A nanobody against a Prevotellaceae nucleic acid-binding protein

The starting design was a nanobody that set all three CDR loops against a helical face and neighbouring loops of its target, a nucleic acid-binding protein from Prevotellaceae (possibly a single domain of it). Every structure and binding verdict here was computed, not measured.

Target: MSYLEQFKIDLKRLAEGDNVLEYDLDDAYFEAIGAPVVRRGKLRCTLDIHCVGSLFDINFHTKGSVVIPCDICLDDMEQAVDTRDHLTAKLGEGSSDDDNLVFIAENEGILDVAWYIYEFIELSIPLRHVHAPGKCNPAMMKVLEEHSAARSGVGDGDKAVDSRWEALSKIKITE

Starting nanobody: QVQLQESGGGLVQPGGSLRLSCAASGTINSKGIMGWYRQAPGKERELVASINRRGRTYYAESVEGRFTISRDNVKNTLYLQMNSLKPEDTAMYYCRDPYRDSWGQGTQVTVSS

Here is the predicted structure of the unmutated complex.
Amino acid sequence: MSYLEQFKIDLKRLAEGDNVLEYDLDDAYFEAIGAPVVRRGKLRCTLDIHCVGSLFDINFHTKGSVVIPCDICLDDMEQAVDTRDHLTAKLGEGSSDDDNLVFIAENEGILDVAWYIYEFIELSIPLRHVHAPGKCNPAMMKVLEEHSAARSGVGDGDKAVDSRWEALSKIKITE
Amino acid sequence: QVQLQESGGGLVQPGGSLRLSCAASGTINSKGIMGWYRQAPGKERELVASINRRGRTYYAESVEGRFTISRDNVKNTLYLQMNSLKPEDTAMYYCRDPYRDSWGQGTQVTVSS
């Protein structure tokens, strides 16, 4: 039985009214889905599903932390996650321009939430994520300083100065 | 039945450019996270780029600054603009819609002089 089978919800077997599903997400979850960006973490995801006939209002609450690179020193940091997200599923034929509405063929009746959960986590990550002040990896900071210091012996105003600015921005050095 | 079809591959010189397209059909949620992957001979399939439902993009380190993923939700099409191509970019390129566990058939990109 595949690890990911637990995320496949048979909508036709849900009770009318309220249903609750809970998932513990760890590194195995991220590995199993082949996560592209966020690859490690420990979180709990709760789905509150309200079923009326063929209509399912699904509220996701995902709380915990993930491990992602610091934008400054490039070493791993813990990023807190506490996000609430919504999806409506409907059994039947149809299509919609609404990003939060999905149609599931009635002869299938299966909603796979593994990737919805992952994408909600990914969307919750701040655009800029850094360690608390003074908490960056000293070894990584020393490597960044060495690249900057190697350019300090060059005349003022050349591209070496831009490289030091890029080190503070981090992106160019991580490539 | 959901189908993904890649196009735009071919033979190109080092330093050249190609634009890959991936058309999605059916009722698939093409607005969710999607990605481009590649597989060179004798290597495992690897992520090249992804785009999520709000347009945030991520790139493999090997292609950062050279490739651009984009999506046209009206045409239901995913794109990969590949600039400054290198011989190591030679691979079969696949688009993926993970919500439907769907892959395309692939389009070959060959970079050689």

Residues are numbered sequentially along each chain, without an antibody scheme. The nanobody's CDR1 and CDR3 covered the target's Trp115 and Glu119, while CDR2 reached across Glu119, Glu122 and Leu123 to the loop carrying Pro36 and Val37. This design was the initial running best.

The first design carried N29S/N52S. In CDR1, Asn29 had grazed the target's Asp99, and in CDR2, Asn52 had hydrogen-bonded to the target's Glu122. It was predicted to bind far more weakly, with no reliable pose. Serine may be too short to reach Glu122.

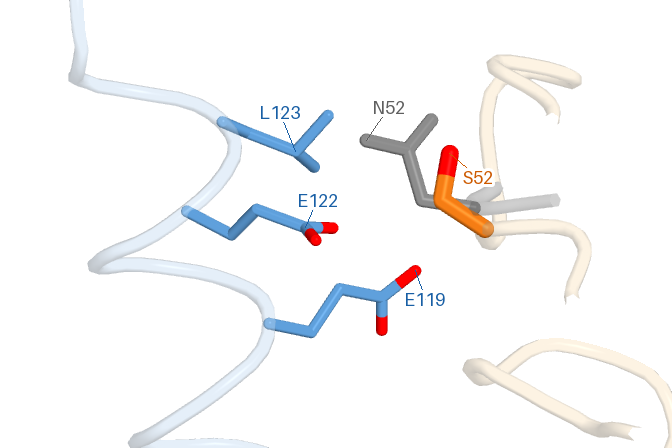
N52S near the target's Glu119, Glu122 and Leu123, with the old side chain gray, the new one orange and target residues blue. Throughout, dashed lines are the polar contacts of just the one model drawn; some don't hold up in repeat predictions, and the text doesn't count them.

R54E/Y58H changed two CDR2 residues that had rested on the target's Leu123 and Val37, respectively. Predicted binding was about the same. In a shifted pose, both contacts survived and His58 added a hydrogen bond to the target's Pro36 backbone. Position 54 may rely more on its carbon chain than its charge.

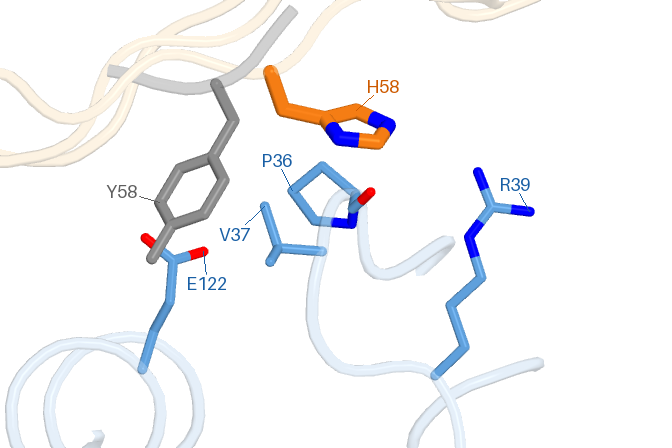
Y58H beside the target's Pro36, Val37, Arg39 and Glu122.

Y58W/P98W enlarged Tyr58, on the target's Val37, and CDR3's Pro98, on the target's Trp115. The design was predicted to bind much more weakly and found no convincing placement. Either tryptophan might have crowded the interface.

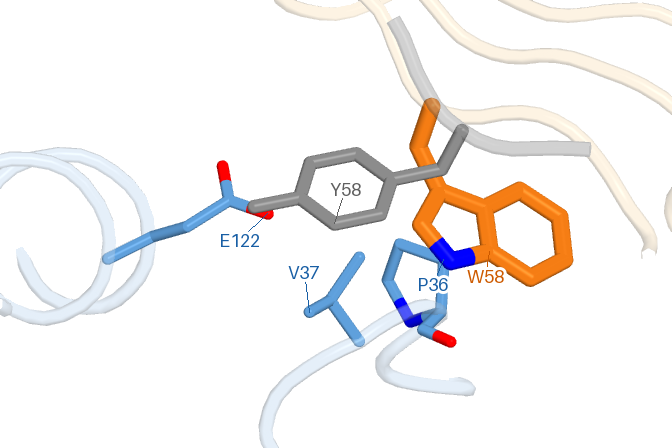
Y58W near the target's Pro36, Val37 and Glu122.

P98V/R100Y again replaced the proline against the target's Trp115, along with Arg100, which had no lasting contact. Much weaker binding was predicted, and the pose was uncertain. Proline restricts the backbone, so losing it may have loosened CDR3.

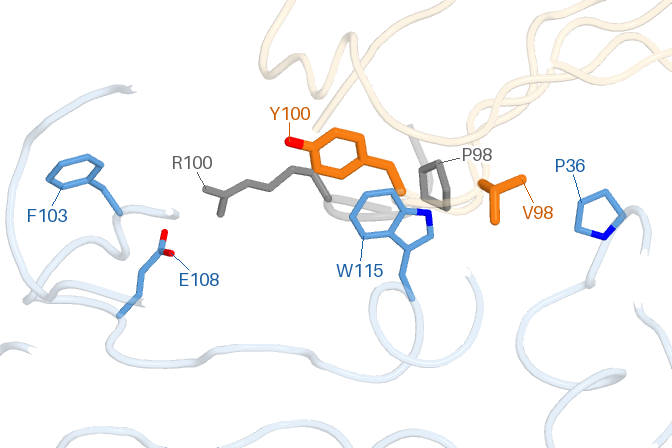
P98V/R100Y with the target's Pro36, Phe103, Glu108 and Trp115.

In G32Q/Y99N, Gly32 had only brushed the target's Glu119, whereas Tyr99 had hydrogen-bonded to it and lain against Trp115 and Tyr116. This pair was predicted to bind far more weakly, without a settled pose. Small, polar asparagine is probably a poor cover for those aromatic rings.

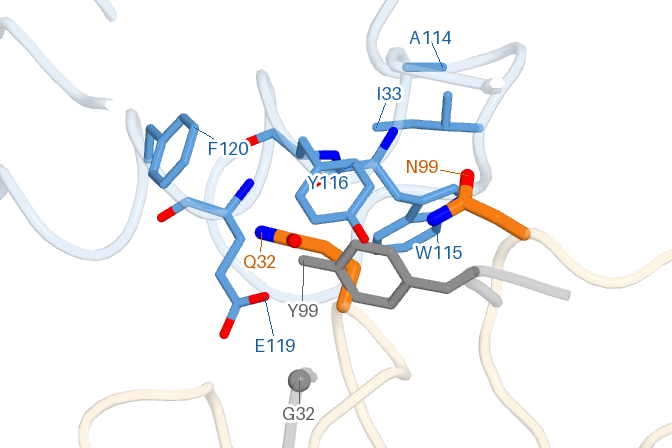
G32Q/Y99N laid onto the earlier pose, near the target's Trp115, Tyr116 and Glu119.

I33K/N52E replaced the nanobody's Ile33, which touched the target's Trp115 and Glu119 and bonded to the latter through its backbone, and Asn52, the partner of Glu122. Predicted binding became far weaker, and no dependable pose emerged. Lysine could have put charge into a hydrophobic contact, and glutamate could have repelled Glu122.

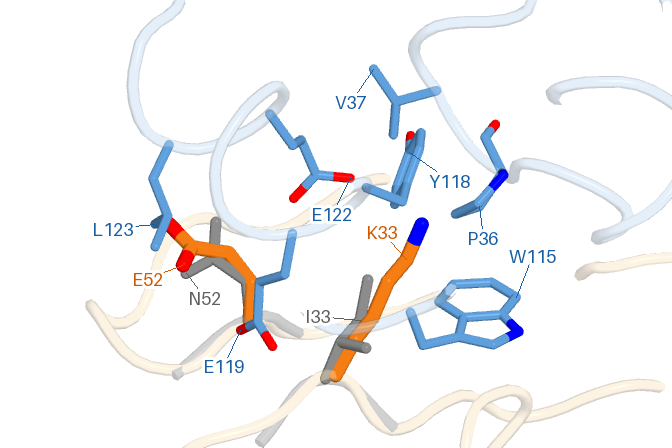
I33K/N52E laid onto the earlier pose, near the target's Trp115, Glu119 and Glu122.

R53H/P98A altered the proline on the target's Trp115 and CDR2's Arg53, which had lain along Leu123 and held Glu119 by a salt bridge and a backbone hydrogen bond. The design was expected to bind much more weakly, its placement unresolved. Histidine lacks arginine's reach and steady positive charge, which may have mattered.

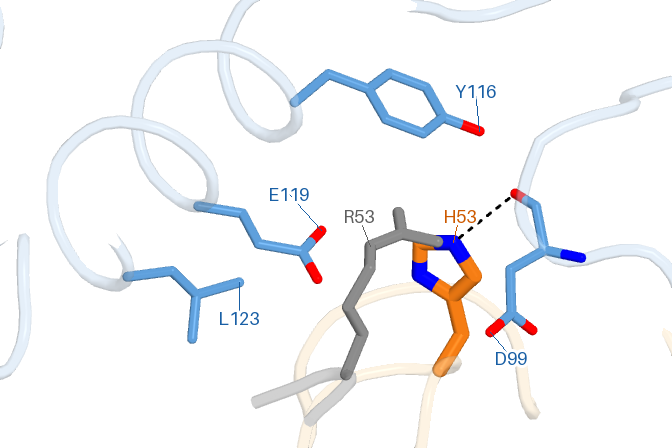
R53H near the target's Asp99, Tyr116, Glu119 and Leu123.

S50R/Y58F changed Ser50, on the target's Pro36, and Tyr58, on Val37. Predicted binding hardly moved. The pose shifted, with Phe58 still on Val37 and Arg50 touching both target residues and forming a salt bridge to Glu122. The contacts do not explain why that bridge brought no net gain.

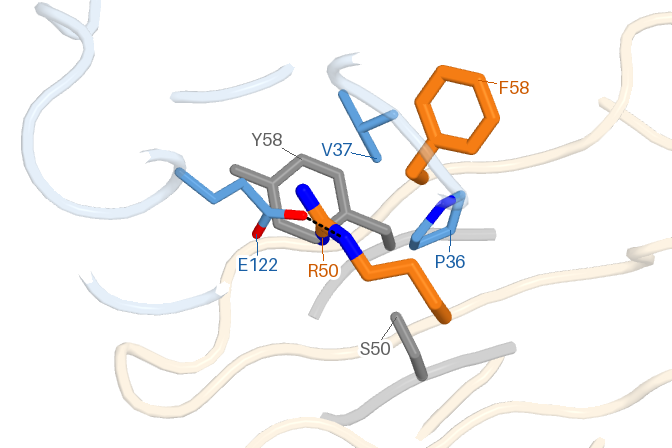
S50R/Y58F beside the target's Pro36, Val37 and Glu122.

R53Y/P98E replaced the arginine paired with the target's Glu119 and the proline on Trp115. It was predicted to bind far more weakly and could not be placed with confidence. Removing a positive charge and adding a negative one probably suited this acidic face badly.

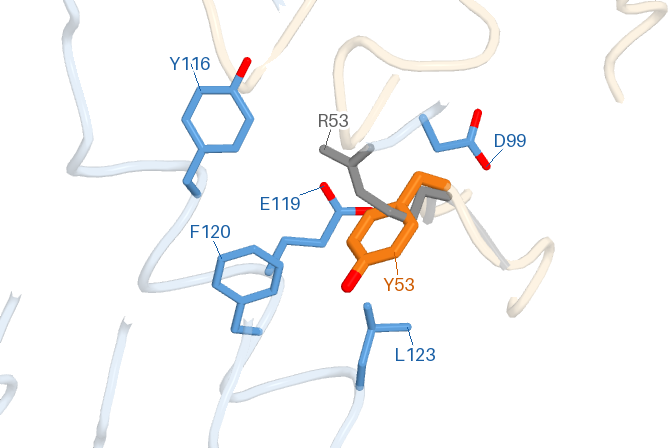
R53Y laid onto the earlier pose, near the target's Tyr116, Glu119 and Leu123.

N29S/G32Y changed CDR1 residues that only skimmed the target's Asp99 and Glu119. The prediction was for weaker binding, with an unclear pose. Such light contacts explain little, though the loop may need glycine's small size or flexibility.

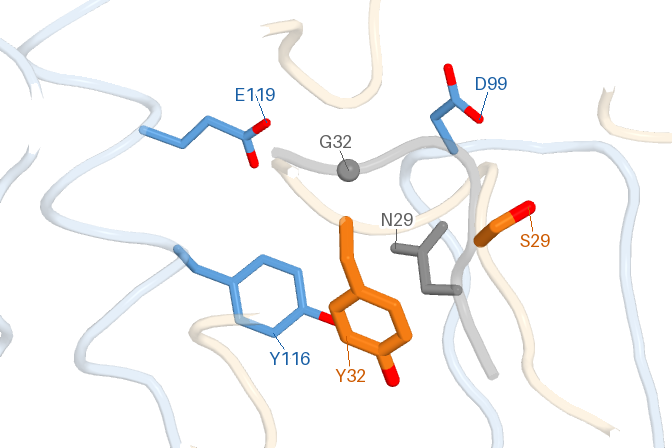
N29S/G32Y with the target's Asp99, Tyr116 and Glu119.

R96K/Y99L replaced CDR3's Arg96, in faint contact with the target's Ile33 and Trp115, and Tyr99, on Trp115, Tyr116 and Glu119. This design was predicted to bind more weakly and lacked a trustworthy pose. Leucine cannot make tyrosine's hydrogen bond, and Arg96 might support the loop, but their effects could not be separated.

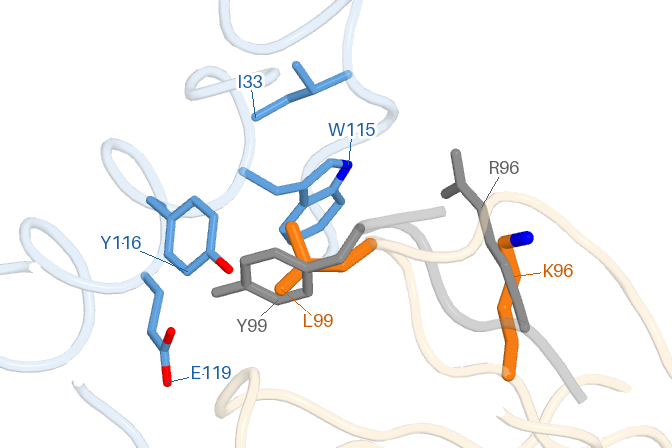
R96K/Y99L near the target's Ile33, Trp115, Tyr116 and Glu119.

I28L/K31D changed Ile28, which had no persistent contact, and Lys31, which leaned on the target's Asp99. Weaker binding was predicted, with no firm placement. An aspartate would plausibly be repelled by that run of acidic target residues.

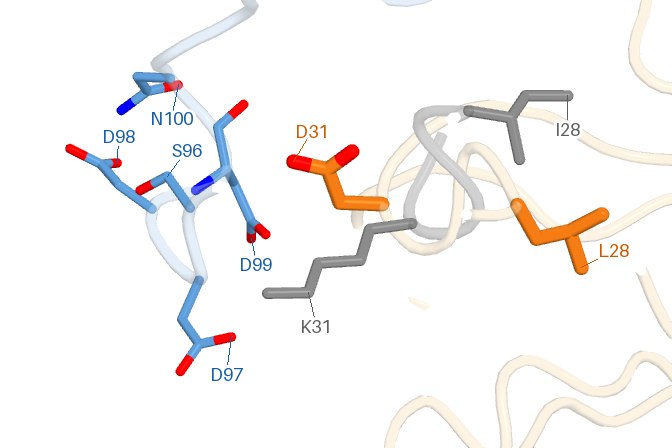
I28L/K31D laid onto the earlier pose, near the target's Asp97, Asp98 and Asp99.

R53I/Y99I replaced Arg53 and Tyr99, both bonded to the target's Glu119. The result was predicted to bind much more weakly, and its pose remained in doubt. Glu119 may have been left without enough polar partners.

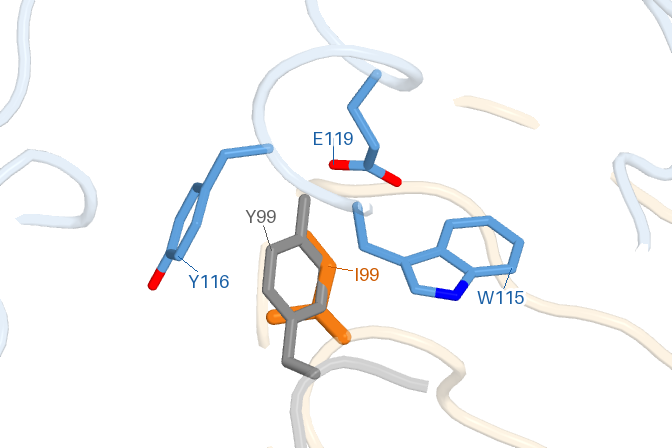
Y99I beside the target's Trp115, Tyr116 and Glu119.

N29S/I33P changed Asn29, at the fringe of the target's Asp99, and the nanobody's Ile33, on Trp115 and Glu119. It was expected to bind more weakly and gave no clear pose. Proline has no backbone NH to donate to Glu119, a possible cause.

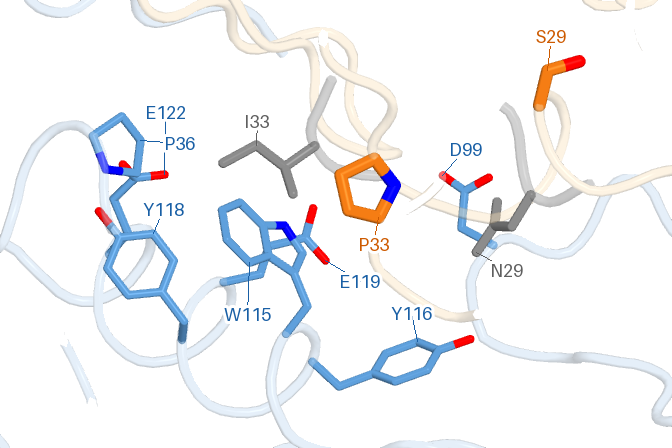
N29S/I33P with the target's Asp99, Trp115, Tyr118 and Glu119.

R53Y/P98F put aromatic rings where Arg53 had met the target's Glu119 and Pro98 had met Trp115. Far weaker binding was predicted, again without a credible pose. The lost salt bridge, a loosened CDR3 or both could be responsible.

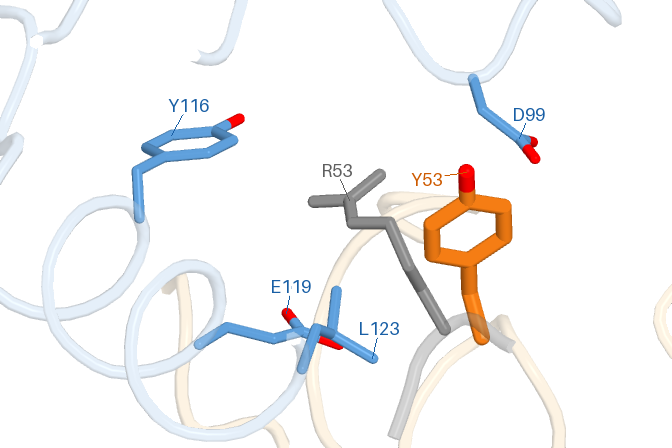
R53Y laid onto the earlier pose, near the target's Asp99, Tyr116, Glu119 and Leu123.

Y58S/Y99L replaced the tyrosine on the target's Val37 and the one on Trp115, Tyr116 and Glu119. It was predicted to bind far more tightly and became the running best, carrying both replacements forward. Ser58 hydrogen-bonded to the target's Pro36 backbone, Leu99 stayed on Trp115 and Tyr116 while giving up Glu119, and the nanobody's Ile33 gained contact with the target's Tyr118. Smaller side chains may have allowed a closer fit. Neither earns the credit alone: Leu99 had accompanied a loss with R96K, and His58 had made a similar bond without a gain.

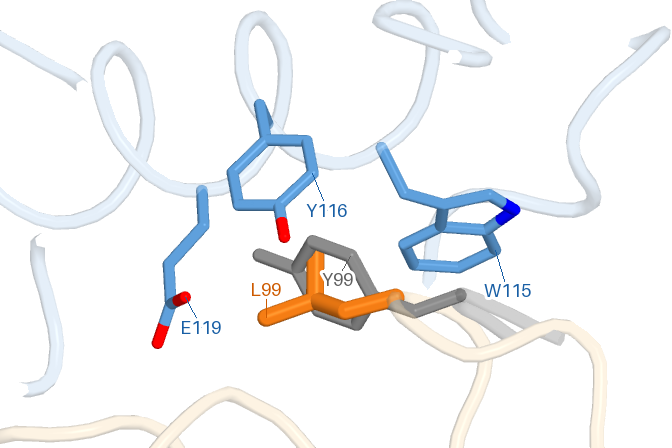
Y99L beside the target's Trp115, Tyr116 and Glu119.

N29A/R56D was made on that running best, in which Asn29 hydrogen-bonded to the target's Asp97 and Arg56 to its His129. The design was predicted to bind more tightly, and both replacements were kept. Ala29 made no regular contact and Asp56 only grazed the target's Leu127, so the contacts do not account for the gain.

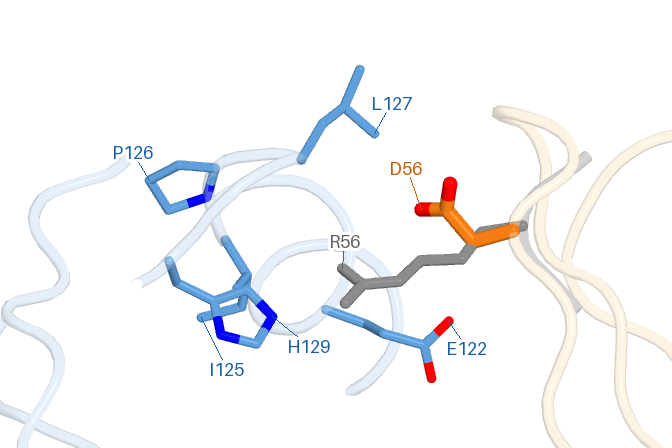
R56D near the target's Glu122, Ile125, Leu127 and His129.

The best design overall was therefore N29A/R56D/Y58S/Y99L, predicted to bind far more tightly than the start, with a confidently modelled interface.

Final nanobody: QVQLQESGGGLVQPGGSLRLSCAASGTIASKGIMGWYRQAPGKERELVASINRRGDTSYAESVEGRFTISRDNVKNTLYLQMNSLKPEDTAMYYCRDPLRDSWGQGTQVTVSS

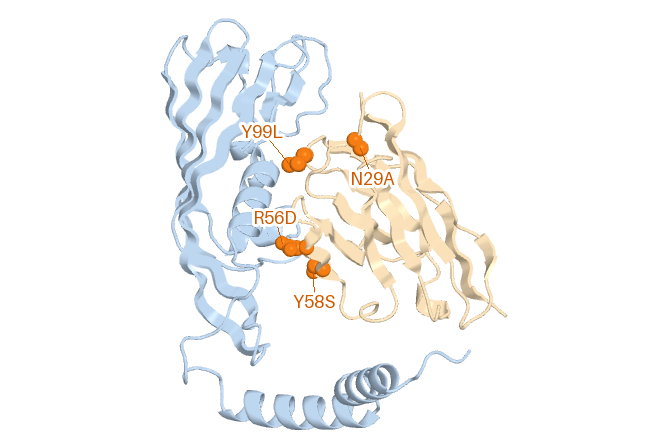
The final complex, with the target pale blue, the nanobody pale orange and side chains that differ from the start as orange spheres.

Because replacements came in pairs, the lessons for single positions are inferences. The predictions favor nonpolar cover for the target's Trp115, Tyr116 and Tyr118, supplied by the nanobody's Ile33, Pro98 and Leu99. They also favor polar partners for the target's acidic residues: Asn52 for Glu122, Lys31 near Asp99, and the backbones of positions 33 and 53 for Glu119. Every design that replaced Arg53 fared much worse, although in the final model it bonded to the target's Asn100 and no longer made its salt bridge.

Toward the edge, the predictions favor a small hydrogen-bonding residue at 58 for the target's Pro36 backbone, paired with leucine at 99, and a long side chain at 54 over the target's Leu123. Positions 29 and 56 did not need their hydrogen bonds. The changes to avoid are acidic residues at 31, 52 or 98, bulk at 32, tryptophan at 58, and replacements of the nanobody's Ile33, Asn52, Arg53, Arg96 or Pro98, all of which appeared only in designs predicted to bind more weakly.